The starting design is an 87-residue minibinder that lays a short strand alongside a strand of its target, a nuclear transport factor 2 family protein from Pseudonocardiaceae, with a loop and two helices making further contacts. All structures and binding effects here are computed estimates awaiting experimental confirmation.

Target: MGMHSNEKVLRAALDAIAAGDQEALATVVADDLVVHVPGRSPLAGELHGRGVFGAKVRELTGGTLTIEAHDVLGSDDHAVGVYTMRVECPDRSFEWRHTNVYHIRDGKIVETWQNPFEQDAFDDFFS

Starting binder: RRPRYALFGYFLPPDQDELAQRLAKELREKVKATEGDPAADEPLAAEMRRILDEAVAPYAKSEKKAAWKKRQADRNVETLIDIKRRR

The predicted pose of the binder on its target:
């Protein structure tokens, strides 16, 4: 297999989130994960904790989050996910293009930067 | 076709995290039991949908919310089958 080990880390994290597998998630994501969210929405700023971004999206919208992975890349210190993200609530939904950059240390994701392509639309939906 | 990762169990109420974790574990065990057997995928998906349909029924307070919960649960099942196939 020619896949970088940090690509495997990110793929394992995505699988674990989707399977609701907290034990698997803890092997590849730091408990004290730091998440950076740009913009002016209530999500914006520095969030802390494994799973915090998804939990905050749920809190703000009452909806579910789906990630469609167009590409997953890894290198010695980082991984990158190129995504279409979708939040679906009973009465509304929002779909946007998104890139995450992940800092990986010792086989675990320790920090991530969220990068919506359509920042104003993202801010409007979550505000 | 690109992988989709629907976050598991968020269609349940926020105070039902223990139920979501029990369901996730039950479904993962069923997936593991069919590992390496693609002929089991269709009956497995059907069984997982039935389990989730029963679990969400008490929380589906309107026709719209019921349909939404069903769609989200179905996406969770599809994701688990996709993960199984990649292993």
């Amino acid at each position: 297999m020619g896949m970088h080990s940090n690509e495997k880390v990110l793929r394992a994290a995505l699988d674990a989130i989707a399977a609701g597998d907290q034990e698997a998630l803890a092997t590849v994501v730091a408990d004290d994960l730091v998440v950076h969210v740009p913009g002016r929405s209530p999500l914006a700023g520095e969030l802390h904790g494994r799973g915090v971004f998804g939990a905050k999206v749920r809190e703000l919208t009452g909806g579910t989050l789906t990630i469609e992975a167009h590409d997953v890349l890894g290198s010695d210190d980082h991984a990158v996910g190129v995504y279409t993200m979708r939040v679906e609530c009973p009465d509304r939904s929002f779909e946007w293009r998104h890139t995450n950059v992940y800092h990986i240390r010792d086989g675990k994701i320790v920090e991530t930067w969220q990068n919506p392509f359509e920042q104003d639309a993202f801010d409007d939906f979550f505000s | 076709r690109r992988p989709r990762y629907a976050l598991f169990g968020y269609f349940l109420p926020p105070d039902q995290d223990e139920l979501a974790q029990r369901l996730a574990k039950e479904l993962r065990e069923k997936v593991k039991a069919t590992e390496g057997d693609p002929a089991a995928d269709e009956p497995l998906a059907a069984e997982m949908r039935r389990i989730l349909d029963e679990a969400v029924a008490p929380y589906a307070k309107s026709e719209k919310k019921a349909a939404w919960k069903k769609r989200q649960a179905d996406r969770n099942v599809e994701t688990l089958i996709d993960i199984k196939r990649r292993r």

The binder's Pro3, Tyr5 and Leu7 form backbone hydrogen bonds with target Ala69, Ile67 and Leu65. Its first helix reaches target Asp21 and Arg58, while its third runs from target Pro90 and Glu88 to Asp15. Each candidate edits the running best, initially this design, and is compared with it.

Problem: The binder's Arg2 packs against target Glu68 and hydrogen-bonds to His70, while Pro3 pairs with the backbone of target Ala69. Does p.Arg2Phe/p.Pro3Ala raise predicted binding?

Solution: It doesn't; predicted binding falls sharply, and no reliable pose emerges. Losing arginine's hydrogen bond and proline's rigidity may unsettle the start of the strand.

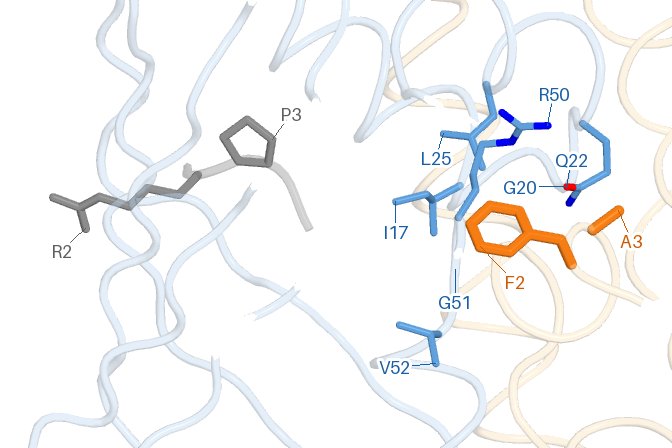
The p.Arg2Phe/p.Pro3Ala variant laid onto the earlier pose, with old side chains gray, new ones orange and target residues, including Ile17, Gln22 and Arg50, blue. Only one of the repeated predictions is pictured each time, with dashes for its possible hydrogen bonds; the text counts only contacts that most of the models share.

Problem: The binder's loop residue Phe11 grazes target Thr64, and Leu80 in the third helix rests on target Ala19. Is modelled binding increased, decreased or unchanged by p.Phe11Leu/p.Leu80Ile?

Solution: Greatly decreased, with no dependable placement. Isoleucine branches close to the backbone and may suit the helix less well, but neither edit can be singled out.

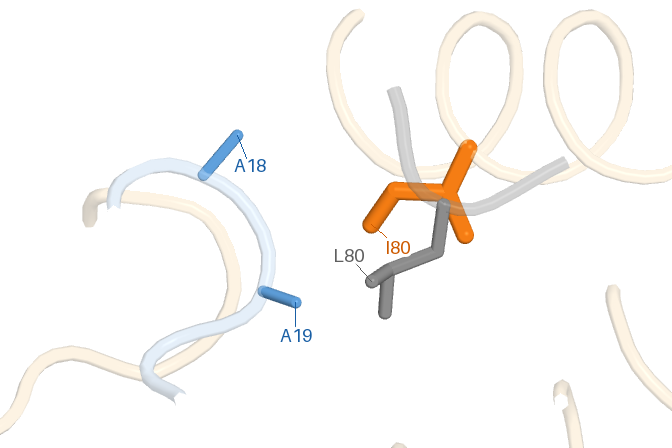
The p.Leu80Ile edit laid onto the earlier pose, with target Ala18 and Ala19.

Problem: In the binder's third helix, Lys65 packs against target Pro90 and Asn76 has no lasting contact. If p.Lys65Arg/p.Asn76Gln were made, would its predicted grip loosen?

Solution: No, it is expected to tighten, and this becomes the running best. Arg65 only brushes Pro90, but Gln76 hydrogen-bonds to the backbone of target Ala18. Glutamine's extra carbon plausibly supplies the reach.

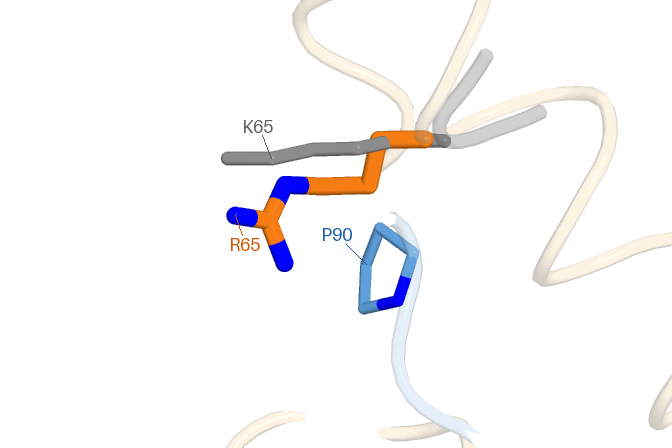
The p.Lys65Arg edit with target Pro90.

Problem: The binder's Leu7 packs against target Ile17 and Leu65, and Gly9, in the same loop, skims target Arg58. Is p.Leu7Phe/p.Gly9Phe a better, worse or equivalent predicted binder?

Solution: Roughly equivalent, so the running best stands. Phe7 adds packing on target Ile67, but Phe9 finds no steady partner, and binder Phe8, Tyr10 and Pro13 lose contacts. Gains and losses may cancel.

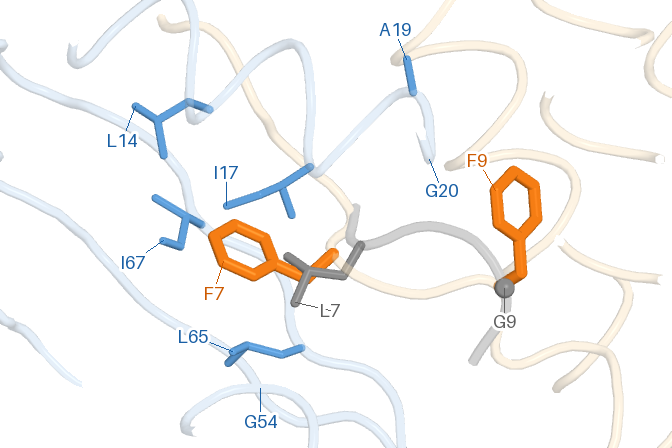
The p.Leu7Phe/p.Gly9Phe edits with target Ile17, Gly20, Leu65 and Ile67.

Problem: Besides Leu7 on target Ile17 and Leu65, the binder has Leu12 bonding through its backbone to target Arg58, and Ala24 on target Gly20. Does p.Leu7Lys/p.Leu12Phe/p.Ala24Leu raise computed binding?

Solution: It doesn't; it lowers it. Phe12 and Leu24 keep the old contacts, but Lys7 loses both firm packing and the backbone bond to Leu65. A charge probably fits this greasy patch poorly.

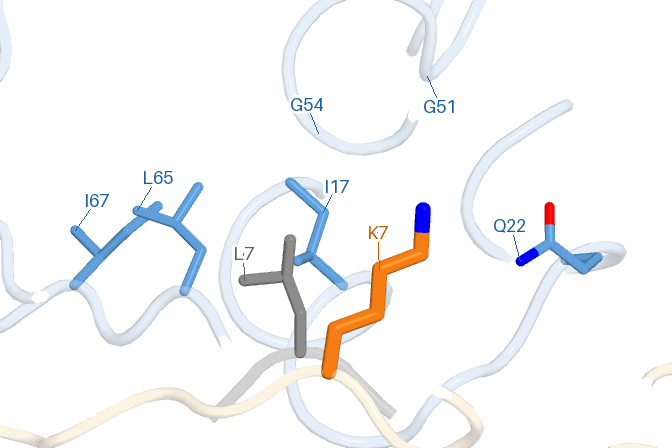
The p.Leu7Lys edit with target Ile17, Gln22, Gly51 and Leu65.

Problem: The binder's Arg71 and Arg75 form salt bridges with target Glu88, though Arg75 also lies near the like-charged target Arg86. Binder Gln76 bonds to target Ala18. How would you classify the predicted effect of p.Arg71Ser/p.Arg75Leu/p.Gln76Asp on binding?

Solution: A large decrease. Ser71 and Asp76 hold nothing steadily, and Leu75 just grazes target Thr66. The lost polar bonds apparently outweigh any relief from repulsion.

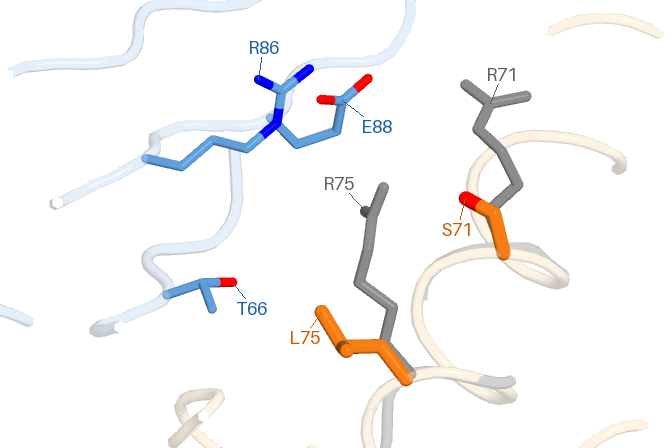
The p.Arg71Ser/p.Arg75Leu edits with target Thr66, Arg86 and Glu88.

Problem: The binder's Tyr5 covers target Leu14, Asp15 and Ala18, and Phe8 covers target Ala19 and Gly20. Binder Arg28 bonds to the backbone of those last two and forms a salt bridge with target Asp21. Would p.Tyr5Phe/p.Phe8Leu/p.Arg28Ala lose grip in the model?

Solution: Yes, its predicted grip loosens greatly. All three replacements make only glancing contact, and position 5 loses its backbone bond to target Ile67. With several anchors going together, the cost of losing tyrosine's hydroxyl is unknown.

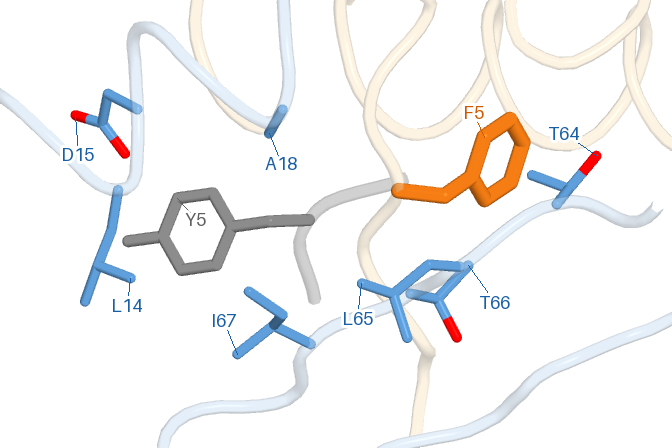
The p.Tyr5Phe edit with target Leu14, Asp15, Ala18 and Ile67.

Problem: The binder's Leu7 sits on target Ile17 and Leu65, and Ile83 in the third helix meets target Asp15. In the prediction, is p.Leu7Phe/p.Ile83Leu better, worse or equivalent?

Solution: A better predicted binder, and the new running best. Phe7 again reaches target Ile67, and Leu83 adds target Ala18. Binder Phe8 gains a backbone bond to target Ile17, and Tyr10 packs on target Leu65. Fuller hydrophobic coverage is the likely reason, though the credit cannot be divided.

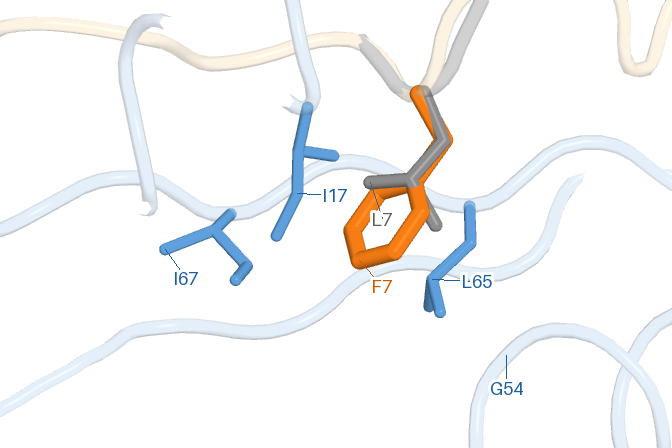
The p.Leu7Phe edit with target Ile17, Gly54, Leu65 and Ile67.

Problem: The binder's Tyr10 hydrogen-bonds to the backbone of target Gly54 and Ala55 while packing on Gly54, Arg58, Thr64 and Leu65. Binder Phe11 brushes target Thr64, and Leu83 covers target Asp15 and Ala18. Is p.Tyr10Trp/p.Phe11Leu/p.Leu83Ile expected to raise binding?

Solution: No, it is expected to lower it. Trp10 spreads onto target Val57 and Gly63 but gives up the hydrogen bonds, Leu11 has no steady contact, and Ile83 loses Ala18. A larger ring may not repay those losses.

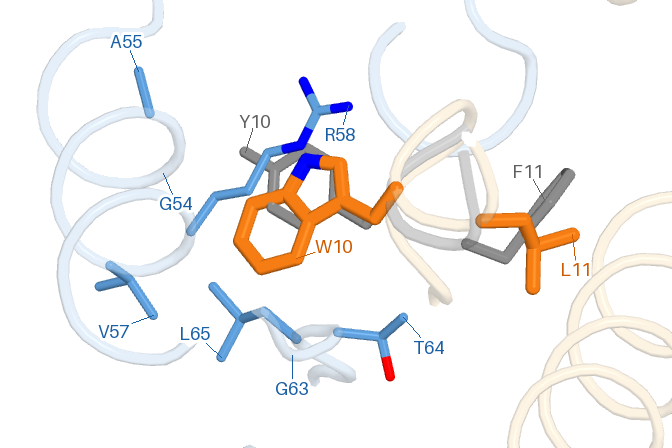
The p.Tyr10Trp/p.Phe11Leu edits with target Gly54, Ala55, Val57, Arg58 and Thr64.

Problem: The binder's strand residue Ala6 lightly touches target Ile17, Ala18, Leu65 and Thr66, and Gly9 now bonds through its backbone to target Arg58. Does p.Ala6Asn/p.Gly9Phe leave predicted binding increased, decreased or unchanged?

Solution: Decreased. Asn6 hydrogen-bonds to Thr66, but Phe9 loses the Arg58 bond and binder Phe8 loses its bond to target Ile17. The loop may prefer glycine's flexibility.

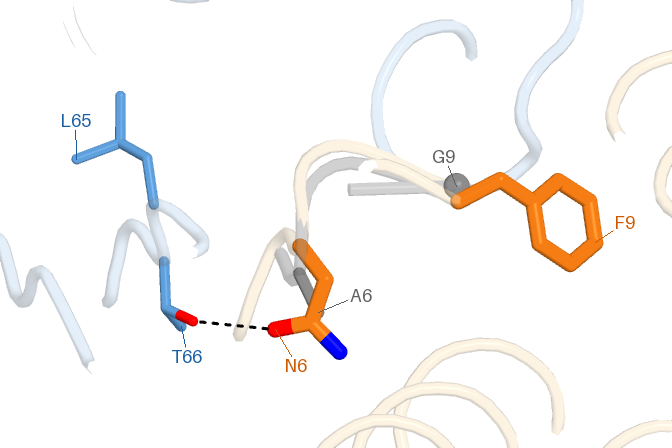
The p.Ala6Asn/p.Gly9Phe edits with target Leu65 and Thr66.

Problem: The binder's Ala6 still makes only light contact, and the backbone of Leu12 bonds to target Arg58. Would a p.Ala6Asn/p.Leu12Tyr variant have a looser predicted grip?

Solution: Yes, it would. Asn6 forms no bond to target Thr66 here, Tyr12 lets go of Arg58, and binder Phe8 and Tyr10 shed contacts. A disturbed loop could account for this.

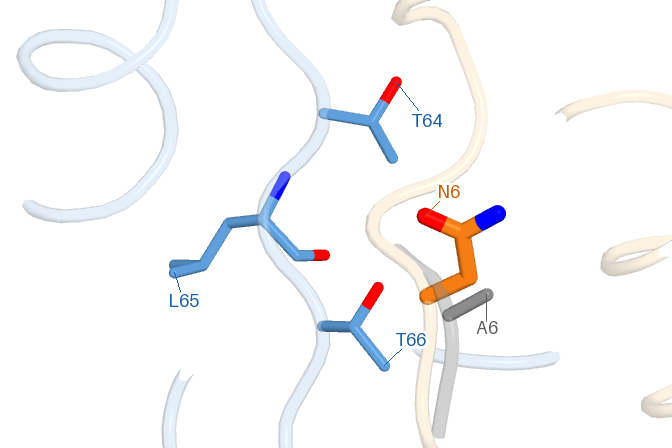
The p.Ala6Asn edit with target Thr64, Leu65 and Thr66.

Problem: The binder's Ala6 skims the target strand, Pro14 skims target Arg58, and Glu35 has no steady contact. Does the model make p.Ala6Asn/p.Pro14Gly/p.Glu35Asp a better, worse or equivalent binder?

Solution: Better, and all three edits join the running best. Asn6 bonds to target Thr66, while Gly14 and Asp35 add no contact. Binder Lys64, Arg65 and Gln72 gain contacts with target Asp91, Pro90 and Glu88, respectively. Asn6 also appears in two poorer candidates, so any benefit seems to depend on its companions.

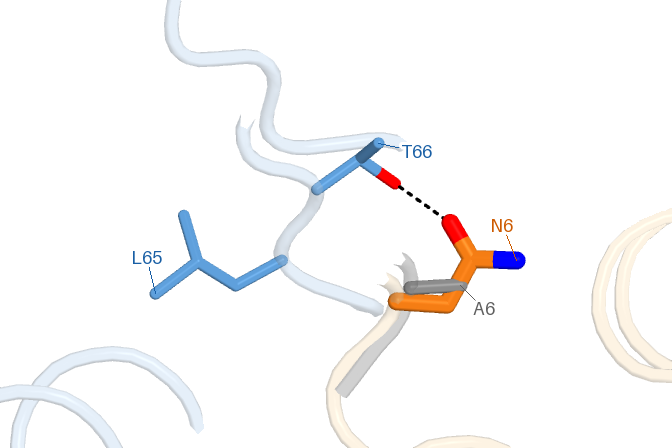
The p.Ala6Asn edit with target Leu65 and Thr66.

Problem: The binder's Gly9 grazes target Arg58, and Arg65 now packs on target Pro90. Does p.Gly9Phe/p.Arg65Ile raise modelled binding?

Solution: It doesn't; it lowers it. Phe9 only brushes target Gly20, and Ile65 loses Pro90, perhaps for lack of reach. Once more, the ring at position 9 finds nothing to pack firmly against.

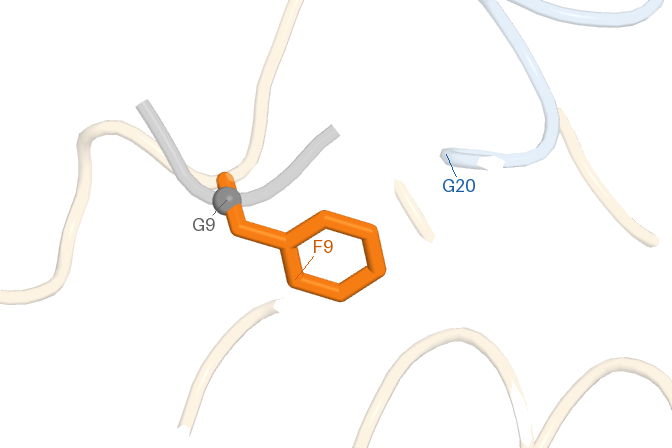
The p.Gly9Phe edit with target Gly20.

Problem: On the binder's strand, Tyr5 covers target Leu14, Asp15 and Ala18, and Asn6 bonds to target Thr66. Is computed binding up, down or unchanged with p.Tyr5Met/p.Asn6Val?

Solution: Far down. Met5 keeps the backbone pairing and packs on target Leu14, Ala18 and Ile67, but leaves Asp15. Val6 has no polar group for Thr66. Hydrophobic contact alone seems insufficient here.

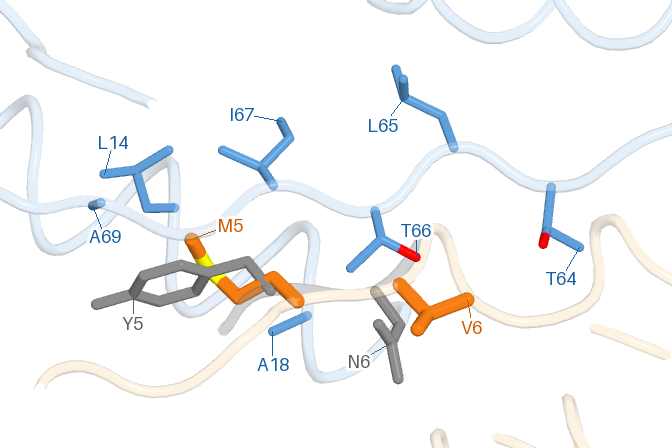
The p.Tyr5Met/p.Asn6Val edits with target Leu14, Ala18, Thr66 and Ile67.

Problem: The binder's Tyr5 lies on the target helix at Leu14, Asp15 and Ala18, while Phe7 spans target Ile17, Leu65 and Ile67. Would p.Tyr5Val/p.Phe7Val be expected to lose grip?

Solution: Yes, and by a lot. Both backbone bonds survive, and Val5 packs on target Leu14, Ile17, Ala18 and Ile67, but Val7 retains only Leu65. Valines suit strands, yet probably fill this space less well than rings.

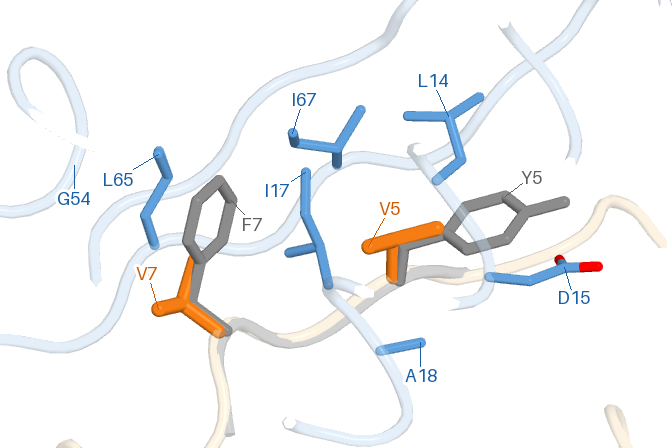
The p.Tyr5Val/p.Phe7Val edits with target Leu14, Ile17, Ala18, Leu65 and Ile67.

Problem: The binder's Lys64 packs on target Pro90 and Asp91, and Arg75 pairs with target Glu88. How does p.Lys64Arg/p.Arg75Asn rate as a predicted binder: better, worse or equivalent?

Solution: Much worse, with no trustworthy pose to inspect. Position 64 keeps its charge, so the short, neutral Asn75 is the likelier cause, though that is an inference.

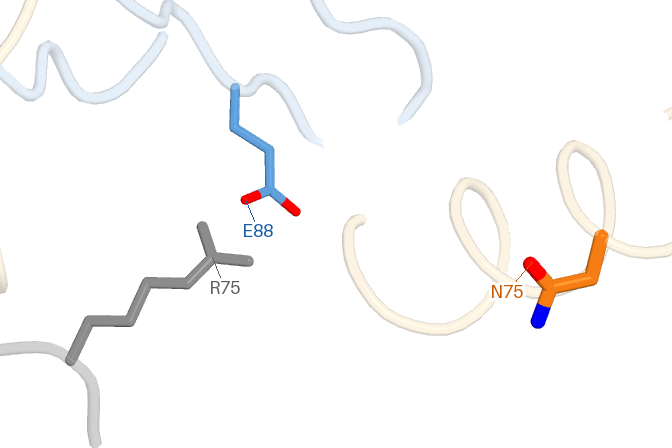
The p.Arg75Asn edit laid onto the earlier pose, with target Glu88.

Problem: The binder's Gly14 brushes target Arg58, and Asp17 in the first helix forms a salt bridge with it. Does p.Gly14Pro/p.Asp17Glu raise predicted binding?

Solution: It doesn't; it lowers it. Pro14 packs against Arg58 and Glu17 keeps the salt bridge, so the contacts leave the drop unexplained.

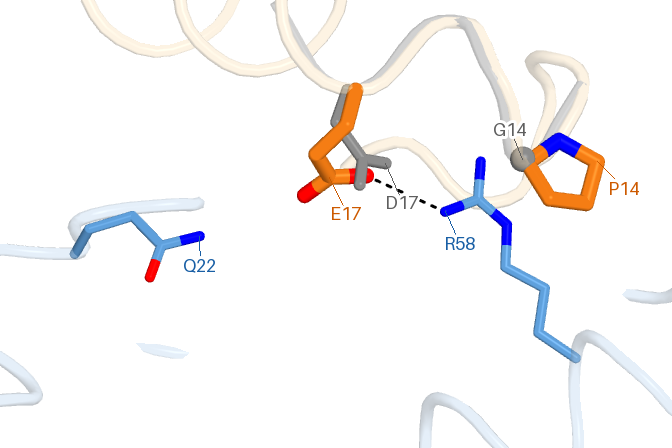
The p.Gly14Pro/p.Asp17Glu edits with target Gln22 and Arg58.

Problem: The binder's Asp17 and Arg75 form salt bridges with target Arg58 and Glu88, respectively. Is expected binding increased, decreased or unchanged by p.Asp17Ser/p.Arg75Asn?

Solution: Decreased. Ser17 has no steady partner and Asn75 scarcely reaches Glu88. Shorter, neutral side chains apparently cannot replace these charge pairs.

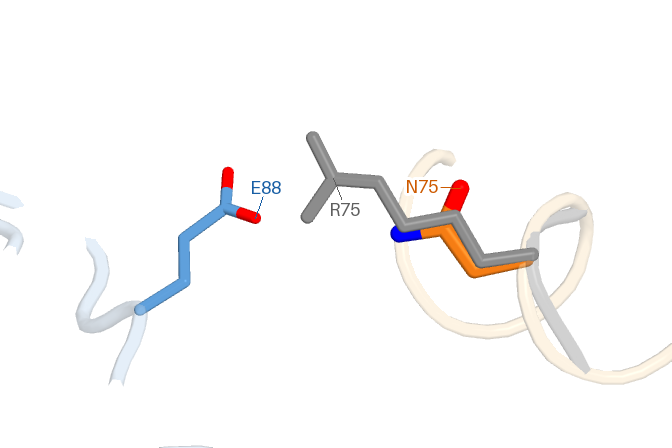
The p.Arg75Asn edit with target Glu88.

Problem: The binder's Arg28 holds the backbone of target Ala19 and Gly20 and the charge of Asp21. Binder Gln72 packs on target Thr64 and bonds to Glu88. Would p.Arg28His/p.Gln72Asn loosen the modelled grip?

Solution: Yes, greatly. His28 keeps the Ala19 bond but loses the Gly20 bond and the salt bridge, while Asn72 bonds to Thr64 instead of Glu88. The pose shifts, and binder Arg2 loses contacts. Both replacements may be too short to hold the original arrangement.

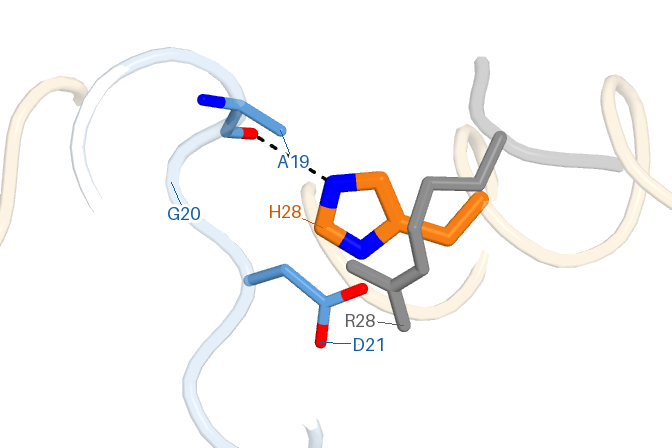
The p.Arg28His edit with target Ala19, Gly20 and Asp21.

The overall best carries p.Ala6Asn/p.Leu7Phe/p.Pro14Gly/p.Glu35Asp/p.Lys65Arg/p.Asn76Gln/p.Ile83Leu. It is predicted to bind far better than the start, with a confidently modelled interface.

Final binder: RRPRYNFFGYFLPGDQDELAQRLAKELREKVKATDGDPAADEPLAAEMRRILDEAVAPYAKSEKRAAWKKRQADRQVETLIDLKRRR

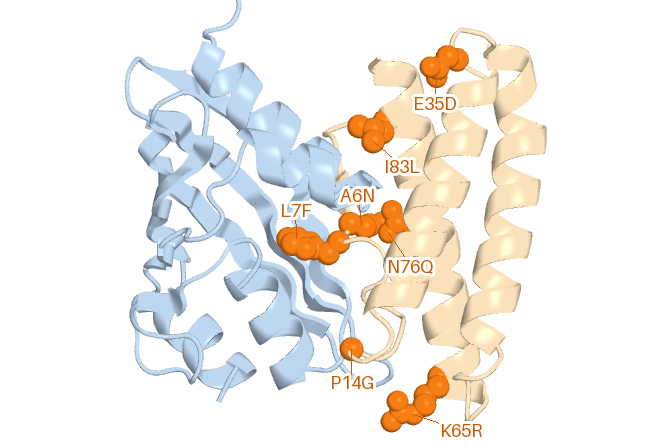
The final complex, target pale blue and binder pale orange, with side chains that differ from the start as orange spheres.

Against this target, the predictions favor a binder that pairs its backbone with target Leu65, Ile67 and Ala69 and lays aromatic rings alongside. Binder Tyr5 covers target Leu14, Asp15 and Ala18, Phe7 fills the patch at target Ile17, Leu65 and Ile67, and Phe8 and Tyr10 extend the contact toward target Gly20 and Ala55. Leucines at binder positions 80 and 83 rest on the target helix.

Around that core, they favor matched charges and polar groups with enough reach: binder Arg28 for target Asp21, Asp17 for target Arg58, and Arg71, Gln72 and Arg75 for target Glu88. Binder Arg2, Asn6 and Gln76 bond to target His70, Thr66 and Ala18, respectively.

The predictions discourage a charged or small side chain at binder position 7, replacing Tyr5, adding bulk at positions 9 to 12, and shortening or neutralizing the salt-bridging residues. Because every candidate combines edits, these preferences are inferences from the pattern as a whole.